Residue replacements in a nanobody designed against ribosome-binding factor A

The target is ribosome-binding factor A from a Gammaproteobacteria bacterium, a protein that assists maturation of the small ribosomal subunit. The site spans its N-terminal helix and the neighbouring strands and loops.

Target sequence: MPREFTRNVRIAEAIRRITAPEIDSLARAAGLGMVTITDVNVASDLSIACIYVSVYGTSSAPTKLEPLRDALPQLRSKVAHELRLKKMPKLIFELDKSVSHGARISELLSSPKSRH

Starting nanobody: QVQLQESGGGLVQAGGSLRLSCAASGSTSNIKDMGWYRQAPGKEREFVAGISRGGDADYADSVKGRFTISRDNAKNTVYLQMNSLKPEDTAVYYCAVQTTVPPFRGSPAPMYRFYWGQGTQVTVSS

Computed backbone of the complex, before any changes:
Amino acid sequence: MPREFTRNVRIAEAIRRITAPEIDSLARAAGLGMVTITDVNVASDLSIACIYVSVYGTSSAPTKLEPLRDALPQLRSKVAHELRLKKMPKLIFELDKSVSHGARISELLSSPKSRH
Amino acid sequence: QVQLQESGGGLVQAGGSLRLSCAASGSTSNIKDMGWYRQAPGKEREFVAGISRGGDADYADSVKGRFTISRDNAKNTVYLQMNSLKPEDTAVYYCAVQTTVPPFRGSPAPMYRFYWGQGTQVTVSS
């Protein structure tokens, strides 16, 4: 449905754009190393949006994403404010496991350069 | 992962025509909608045209009647035929695709992921 295409694209791009600097700042402050958003997946009904992140150069901690998860209410508020959405998705973080898995590293090396 | 490559941009006189192409490669089996956005200097990126897998098309009001979107599902390629071009159409044109991914943690709603091309410049001189 092209109408859902425009709505959901705008929401996914806004989530990536608005949250990336905050995530970078929080990751530096929490000693998580370099954190990159690899995907934003949005439910068709806008109930949920999943922000996938990868983490490099980290010191080991039991819950690497906890500092980011603690900031979710503020991140959600910033996104909702800019987009003026009637229904703002719940935001969640998930770890993108593709970089830490050997088979996934091989797949990345076979991909076009645009995604180093 | 889906990679997108736009082509067909360039410099054209007002009233002229261009045809943009965007080929998708990689994990293309879950591509749903494909489309075009554009961004002029100092402006936000705006929707131009979109087309479903079944061929249902939608257009921004500013391009209706002048632009035609089409797709070739066998080649995973979307096209934008741009006729009667105006200087206001000058922008970087971005291909975009929407893919479906598995529902999150048992949610019944499908999840969408979006991919973008690097853009192709269209310049319309008066």
């Amino acid at each position: 449905m092209p109408r859902e295409f425009t709505r959901n694209v705008r929401i996914a791009e806004a989530i990536r754009r608005i949250t990336a600097p905050e995530i970078d700042s929080l990751a530096r402050a929490a000693g998580l190393g370099m954190v990159t958003i690899t995907d934003v997946n949005v439910a068709s009904d806008l109930s949920i949006a999943c922000i996938y992140v990868s983490v490099y150069g980290t010191s080991s901690a039991p819950t690497k994403l906890e500092p980011l998860r603690d900031a979710l209410p503020q991140l959600r508020s910033k996104v909702a404010h800019e987009l003026r959405l009637k229904k703002m998705p719940k935001l969640i973080f998930e770890l993108d496991k593709s970089v830490s898995h050997g088979a996934r590293i091989s797949e990345l090396l076979s991909s076009p350069k645009s995604r180093h | 992962q889906v990679q997108l490559q736009e082509s067909g941009g360039g410099l054209v006189q007002a009233g002229g025509s261009l045809r943009l192409s965007c080929a998708a490669s990689g994990s293309t089996s879950n591509i749903k909608d494909m489309g075009w956005y554009r961004q002029a200097p100092g402006k936000e990126r705006e929707f131009v045209a979109g087309i479903s897998r079944g061929g249902d098309a939608d257009y921004a009001d500013s391009v209706k009647g002048r632009f035609t979107i089409s797709r070739d599902n066998a080649k995973n390629t979307v096209y934008l035929q741009m006729n009667s071009l105006k200087p206001e159409d000058t922008a970087v044109y971005y291909c975009a695709v929407q893919t479906t991914v598995p529902p999150f943690r048992g949610s019944p709603a499908p999840m969408y992921r979006f991919y973008w091309g690097q853009g192709t410049q269209v310049t319309v001189s008066s």

Numbering is sequential along each chain and follows no antibody scheme. Initially, the binder's framework and the base of CDR3 surround target Phe5 and Val9, while binder residues 109 to 113 run alongside target residues 39 to 45. All structures and outcomes are predictions, with no affinity measurements behind them. Each mutant is made from, and compared with, the best design so far, called the parent.

(1) Q98M and R105P alter CDR3, where Gln98 rests on target Phe5 and Arg105 has no lasting contact. The mutant is predicted to bind better and becomes the parent. Met98 still meets Phe5, and Pro105 makes no regular contact. Nonpolar methionine may suit the aromatic ring, or proline may stiffen the loop.

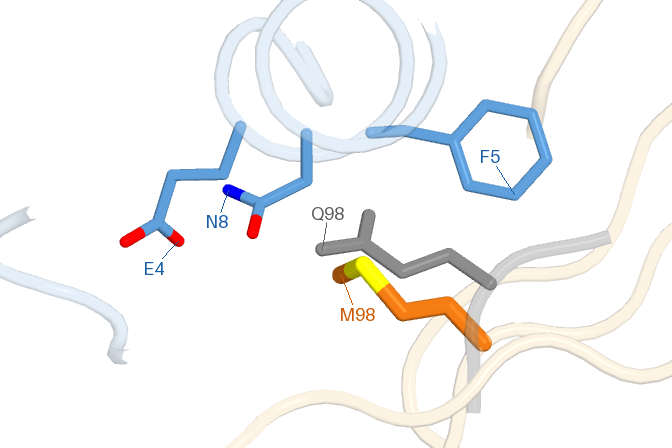
Q98M beside target Glu4, Phe5 and Asn8, with the old side chain gray, the new one orange and target residues blue. Dashes in these pictures mark polar contacts in a single prediction; only those that persist from model to model count as bonds in the text.

(2) M98Q restores glutamine against target Phe5, and R113S removes an arginine that lies on target Asn41 and forms a salt bridge with Asp39. This mutant scores below the parent. Ser113 hydrogen-bonds to Asp39, while binder Lys32 and Tyr112 lose their polar bonds to target Glu4. Lost charge pairing probably contributes, as may the reversion.

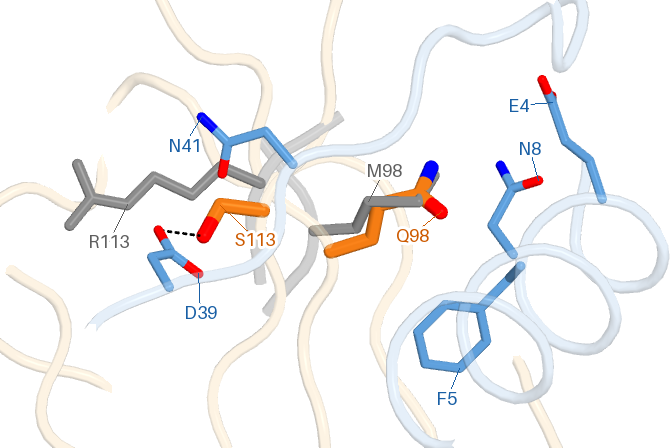
R113S and M98Q with target Glu4, Phe5, Asp39 and Asn41.

(3) V101T and S107Y change CDR3 residues that only graze the target, Val101 at Asn41 and Ser107 at Ser47 and Ile48. The pair is predicted to strengthen binding and is carried forward. Thr101 has no persistent contact, whereas Tyr107 lies against target Ser47 and Ile48, plausibly covering surface that serine could scarcely reach. Neither replacement is tested alone.

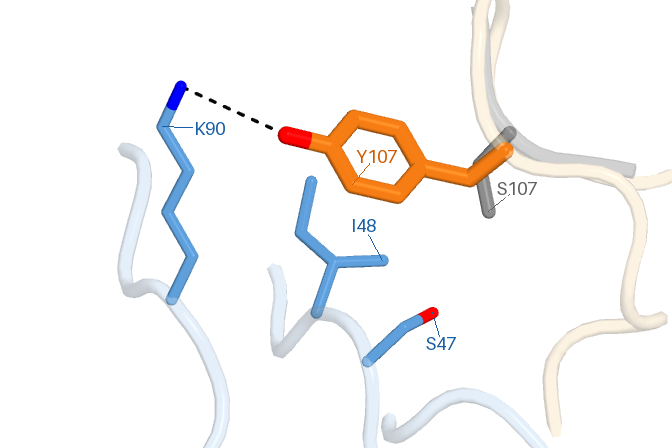
S107Y near target Ser47, Ile48 and Lys90.

(4) D33T, Y107K and Y112F are combined. Asp33 touches target Phe5, Tyr107 covers target Ser47 and Ile48, and Tyr112 hydrogen-bonds to target Glu4 and, through its backbone, Val42. A far weaker binder is expected, and no reliable pose emerges. Losing the ring at 107 or the hydroxyl at 112 could contribute.

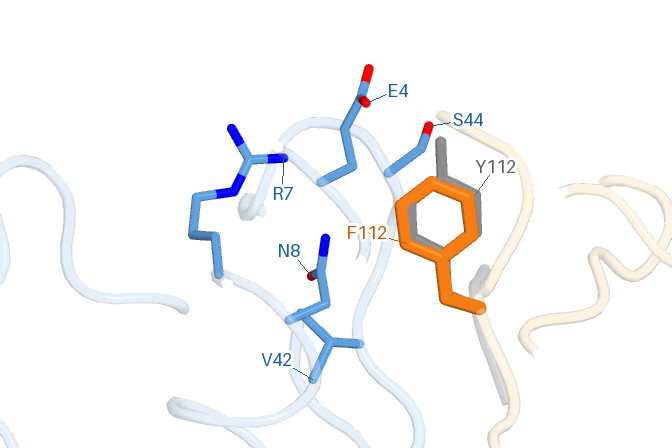
Y112F among target Glu4, Asn8, Val42 and Ser44.

(5) S52F enlarges a CDR2 residue that brushes target Met1 and Pro2, while M111L changes one seated against target Asn41, Val42, Ala43 and Ile48. The mutant scores far below the parent and cannot be placed with confidence. Branched leucine may fit methionine's site poorly, or phenylalanine may crowd the target's N-terminus.

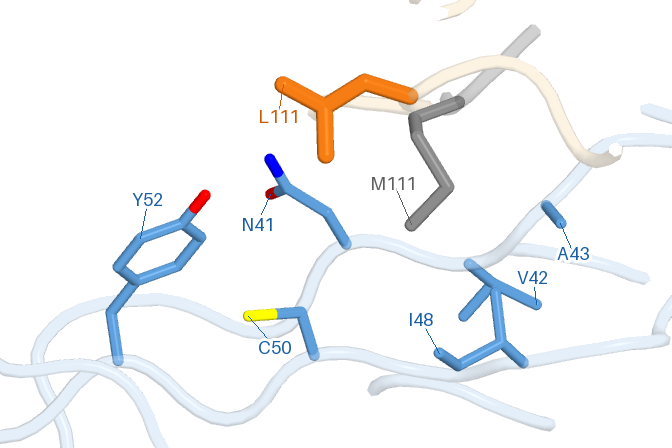
M111L, overlaid on the parent's pose, with target Asn41, Val42, Ala43 and Ile48.

(6) A57N and A109I accompany Y112F. Ala57 skims target Pro2, Ala109 rests on target Asp45, and Tyr112 bonds to target Glu4. Predicted binding is much worse, with the pose uncertain. Y112F is shared with mutant 4, but a bulky isoleucine beside charged Asp45 is another possible cause.

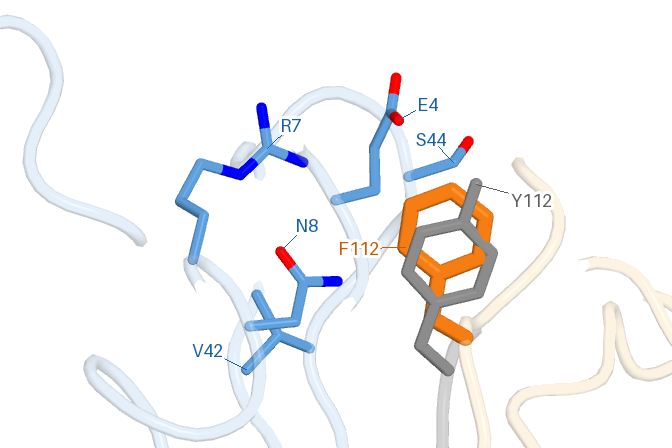
Y112F with target Glu4, Arg7, Asn8, Val42 and Ser44.

(7) G35P and V97T replace two residues in marginal contact with target Phe5. By the score, the mutant is far inferior. Pro35 now presses on Phe5, but binder Phe47 loses that ring and binder Lys32 loses its salt bridge. Proline may distort the strand beneath the target helix, outweighing contacts gained elsewhere.

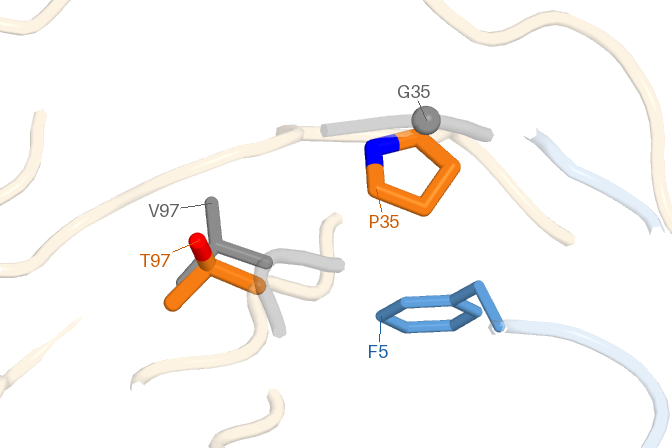
G35P and V97T beside target Phe5.

(8) M98V shortens a side chain lying on target Glu4 and Phe5, and P110Y replaces a proline whose backbone hydrogen-bonds to target Ser44. Together they are predicted to weaken binding greatly, leaving no dependable pose. Proline may set the backbone shape needed at Ser44, and valine may lack methionine's reach.

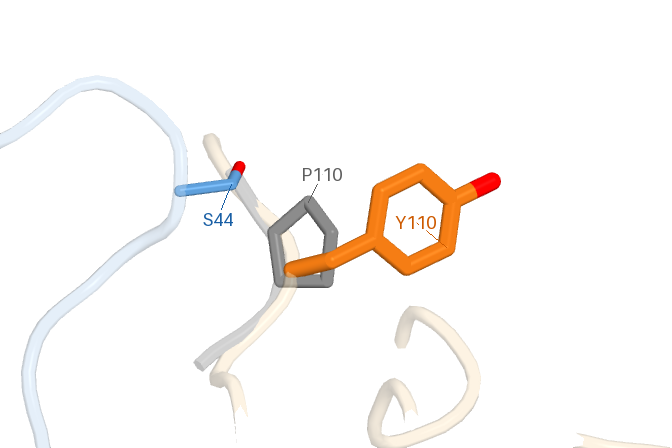
P110Y next to target Ser44.

(9) I51S changes a residue that hardly reaches target Pro2, and Y112L removes the ring lying on target Glu4, Asn8 and Ser44. The mutant scores about level with the parent, which is retained. Leu112 keeps that packing and the backbone bond to target Val42, but not the hydrogen bond to Glu4. The ring and hydroxyl therefore seem dispensable here, which casts suspicion on the other replacements in mutants 4 and 6.

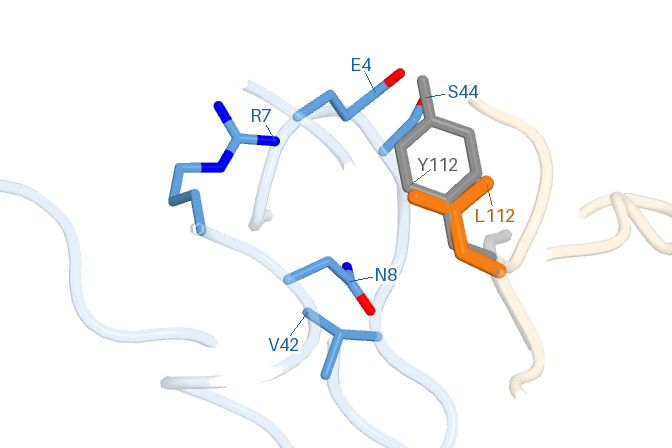
Y112L among target Glu4, Asn8, Val42 and Ser44.

(10) G50D and Y107R add charges where Gly50 grazes target Pro2 and Tyr107 covers target Ser47 and Ile48. The mutant is predicted to bind far worse, and its placement is unresolved. Aspartate may not fit in glycine's space, and arginine may be repelled by nearby target Lys90.

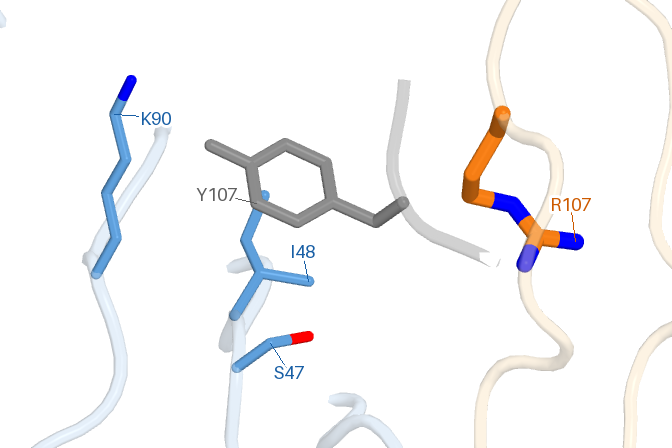
Y107R, overlaid on the parent's pose, with target Ser47, Ile48 and Lys90.

(11) K32L replaces the CDR1 lysine paired with target Glu4, and P110A the proline against target Ser44. The score falls far below the parent's, with no trustworthy pose. Leucine cannot form the salt bridge, and alanine may loosen CDR3; either could be responsible.

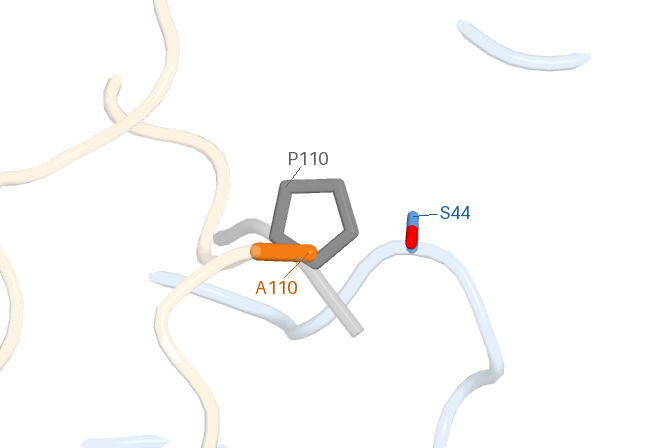
P110A next to target Ser44.

(12) I51S, near target Pro2, is now paired with M111T, at the residue spanning target Asn41 to Ala43 and Ile48. This is expected to be a much weaker binder, and no pose is assigned confidently. Since mutant 9 tolerates I51S, the likelier cause is threonine, too short and polar to reproduce methionine's packing.

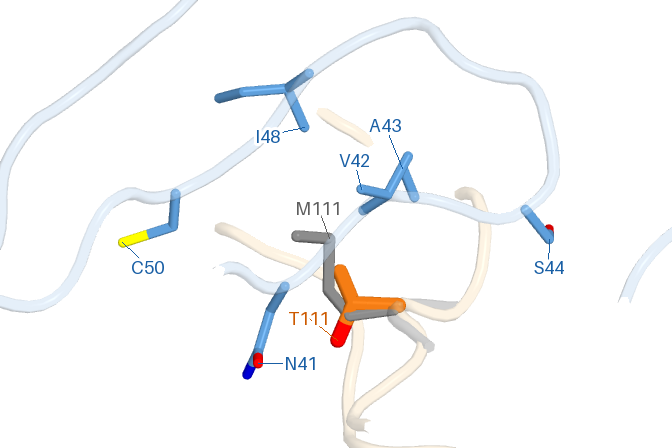
M111T with target Asn41, Val42, Ala43 and Ile48.

(13) D33S and M98R alter two neighbours of target Phe5, and Y112R a residue touching target Glu4, Asn8 and Ser44. The combination is far inferior by the score and yields no credible pose. Despite the acidic Glu4 nearby, burying arginines against the helix is probably costly.

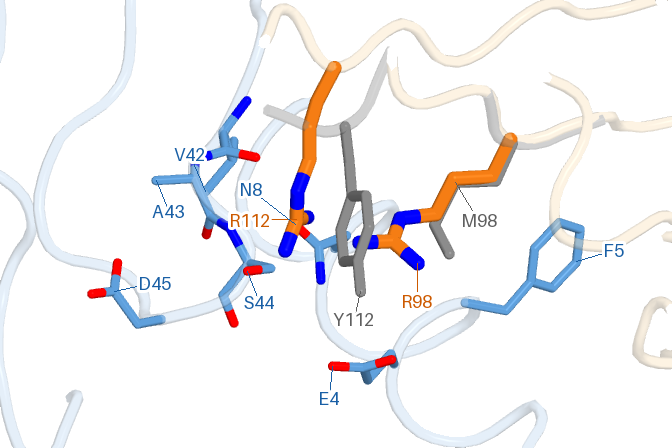
Y112R and M98R, overlaid on the parent's pose, with target Glu4, Phe5, Asn8 and Ser44.

(14) D56S, F104Y and F114Y are made together. Asp56 touches target Met1; Phe104 lies on target Ile48, Ile92 and Glu94; Phe114 meets target Phe5, Asn8 and Val9. The mutant scores above the parent and replaces it. Tyr104 keeps its packing and hydrogen-bonds to Glu94. Tyr114 lies on target Val9, Ala12 and Glu13 and hydrogen-bonds to Glu13, as does binder Trp116, while Ser56 makes only slight contact. Tyrosine plausibly suits these nonpolar patches edged by glutamate, although the individual effects are not separated.

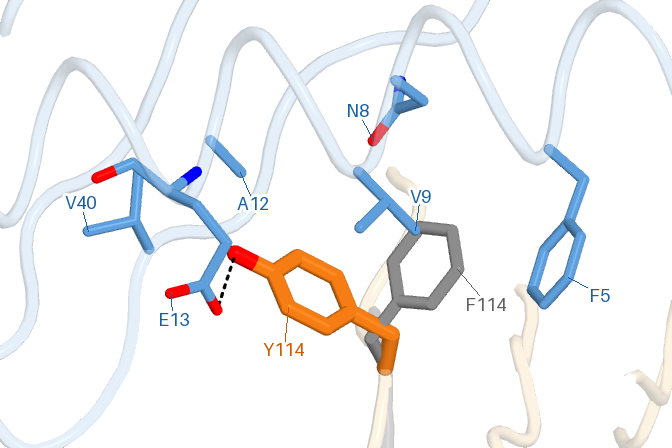
F114Y with target Phe5, Asn8, Val9, Ala12 and Glu13.

(15) D33I changes the aspartate against target Phe5, and Y112S shrinks the side chain on target Glu4, Asn8 and Ser44. Binding is predicted to weaken sharply, and the pose is indeterminate. Serine probably loses packing that leucine preserves at 112, and branched Ile33 may also fit badly.

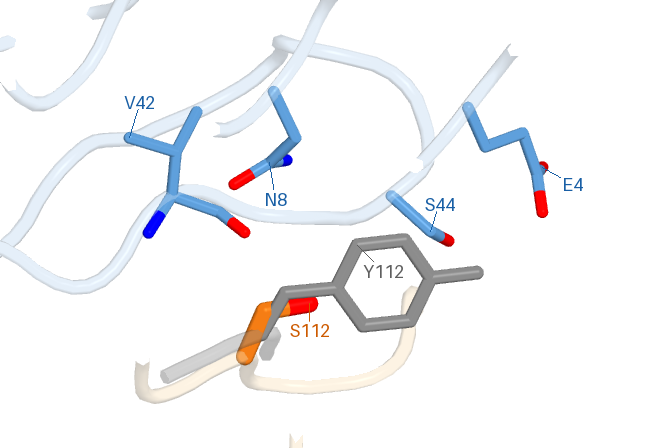
Y112S, overlaid on the parent's pose, with target Glu4, Asn8, Val42 and Ser44.

(16) S56N and D58N modify CDR2, where Ser56 brushes target Met1 and Pro2 and Asp58 rests on Pro2. The mutant scores far below the parent and lacks a reliable pose. These modest contacts do not explain so large an effect.

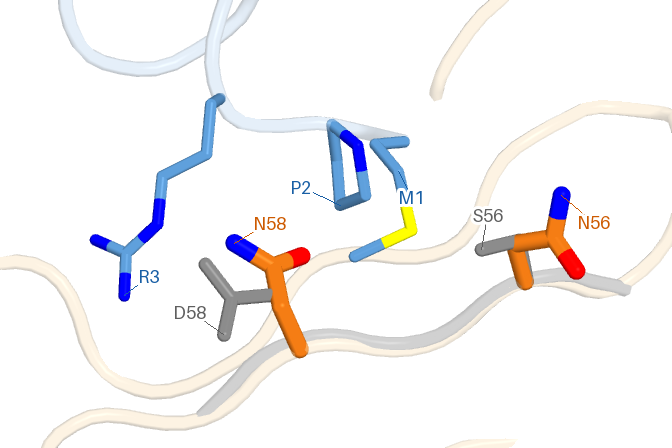
D58N and S56N, overlaid on the parent's pose, with target Met1, Pro2 and Arg3.

(17) Y107F, Y112W and Y114L replace tyrosines that respectively cover target Ser47 and Ile48, bond to target Glu4, and bond to target Glu13. Much worse binding is predicted. Phe107 and Trp112 retain the packing, but Leu114 touches only target Phe5 and Val9, and both hydroxyl bonds disappear. Binder Lys32 and Phe47 also lose helix contacts, suggesting a generally looser hold on the helix.

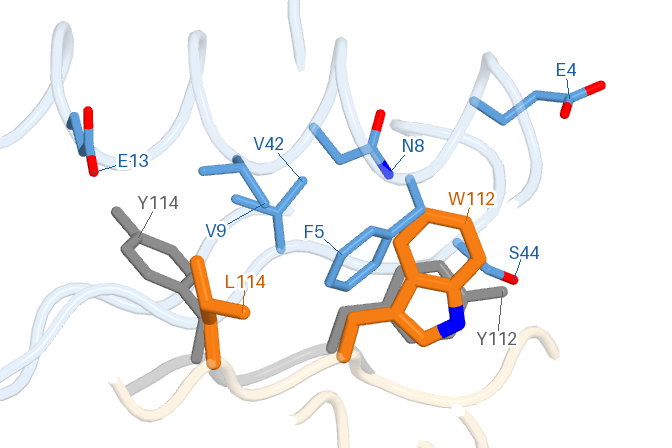
Y112W and Y114L with target Glu4, Phe5, Asn8, Val9 and Glu13.

(18) K32R changes the salt-bridge partner of target Glu4, and G35W the glycine just within reach of target Phe5. The mutant is expected to be a far weaker binder, with no well-defined pose. As arginine keeps the charge, tryptophan crowding Phe5 is the more probable cause.

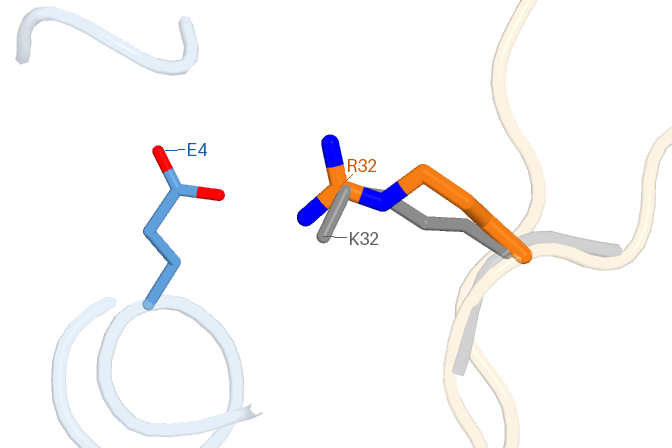
K32R, overlaid on the parent's pose, with target Glu4.

The best design is mutant 14, which carries D56S, Q98M, V101T, F104Y, R105P, S107Y and F114Y and is predicted to bind far better than the starting nanobody.

Final sequence: QVQLQESGGGLVQAGGSLRLSCAASGSTSNIKDMGWYRQAPGKEREFVAGISRGGSADYADSVKGRFTISRDNAKNTVYLQMNSLKPEDTAVYYCAVMTTTPPYPGYPAPMYRYYWGQGTQVTVSS

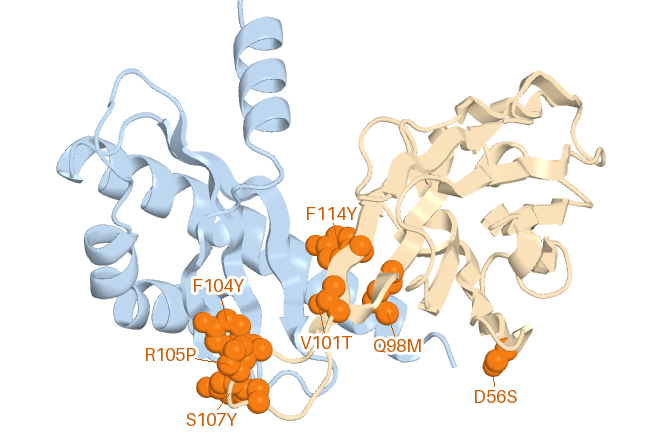
The final complex, with the target pale blue, the binder pale orange and side chains that differ from the start as orange spheres.

At the helix, the predictions favor a largely nonpolar cradle for target Phe5, formed by binder Tyr37, Phe47, Ala96 and Met98, with Asp33 alongside and Gly35 leaving room. Along the strand, they favor binder Pro110, a long, flexible Met111, and tyrosine or leucine at 112, with backbone hydrogen bonds to target Ser44 and Val42. Binder Tyr104 and Tyr107 supply aromatic cover for target Ile48.

The target's acidic residues are best matched by positive charges or hydrogen-bond donors: binder Lys32 for Glu4, Arg113 for Asp39, Tyr104 for Glu94, and Tyr114 and Trp116 for Glu13. The predictions disfavor mutants that break these salt bridges, fill the space at Gly35, replace Pro110 or Met111, or put positive charge at 98, 107 or 112. Because every mutant combines replacements, each single-position preference remains an inference.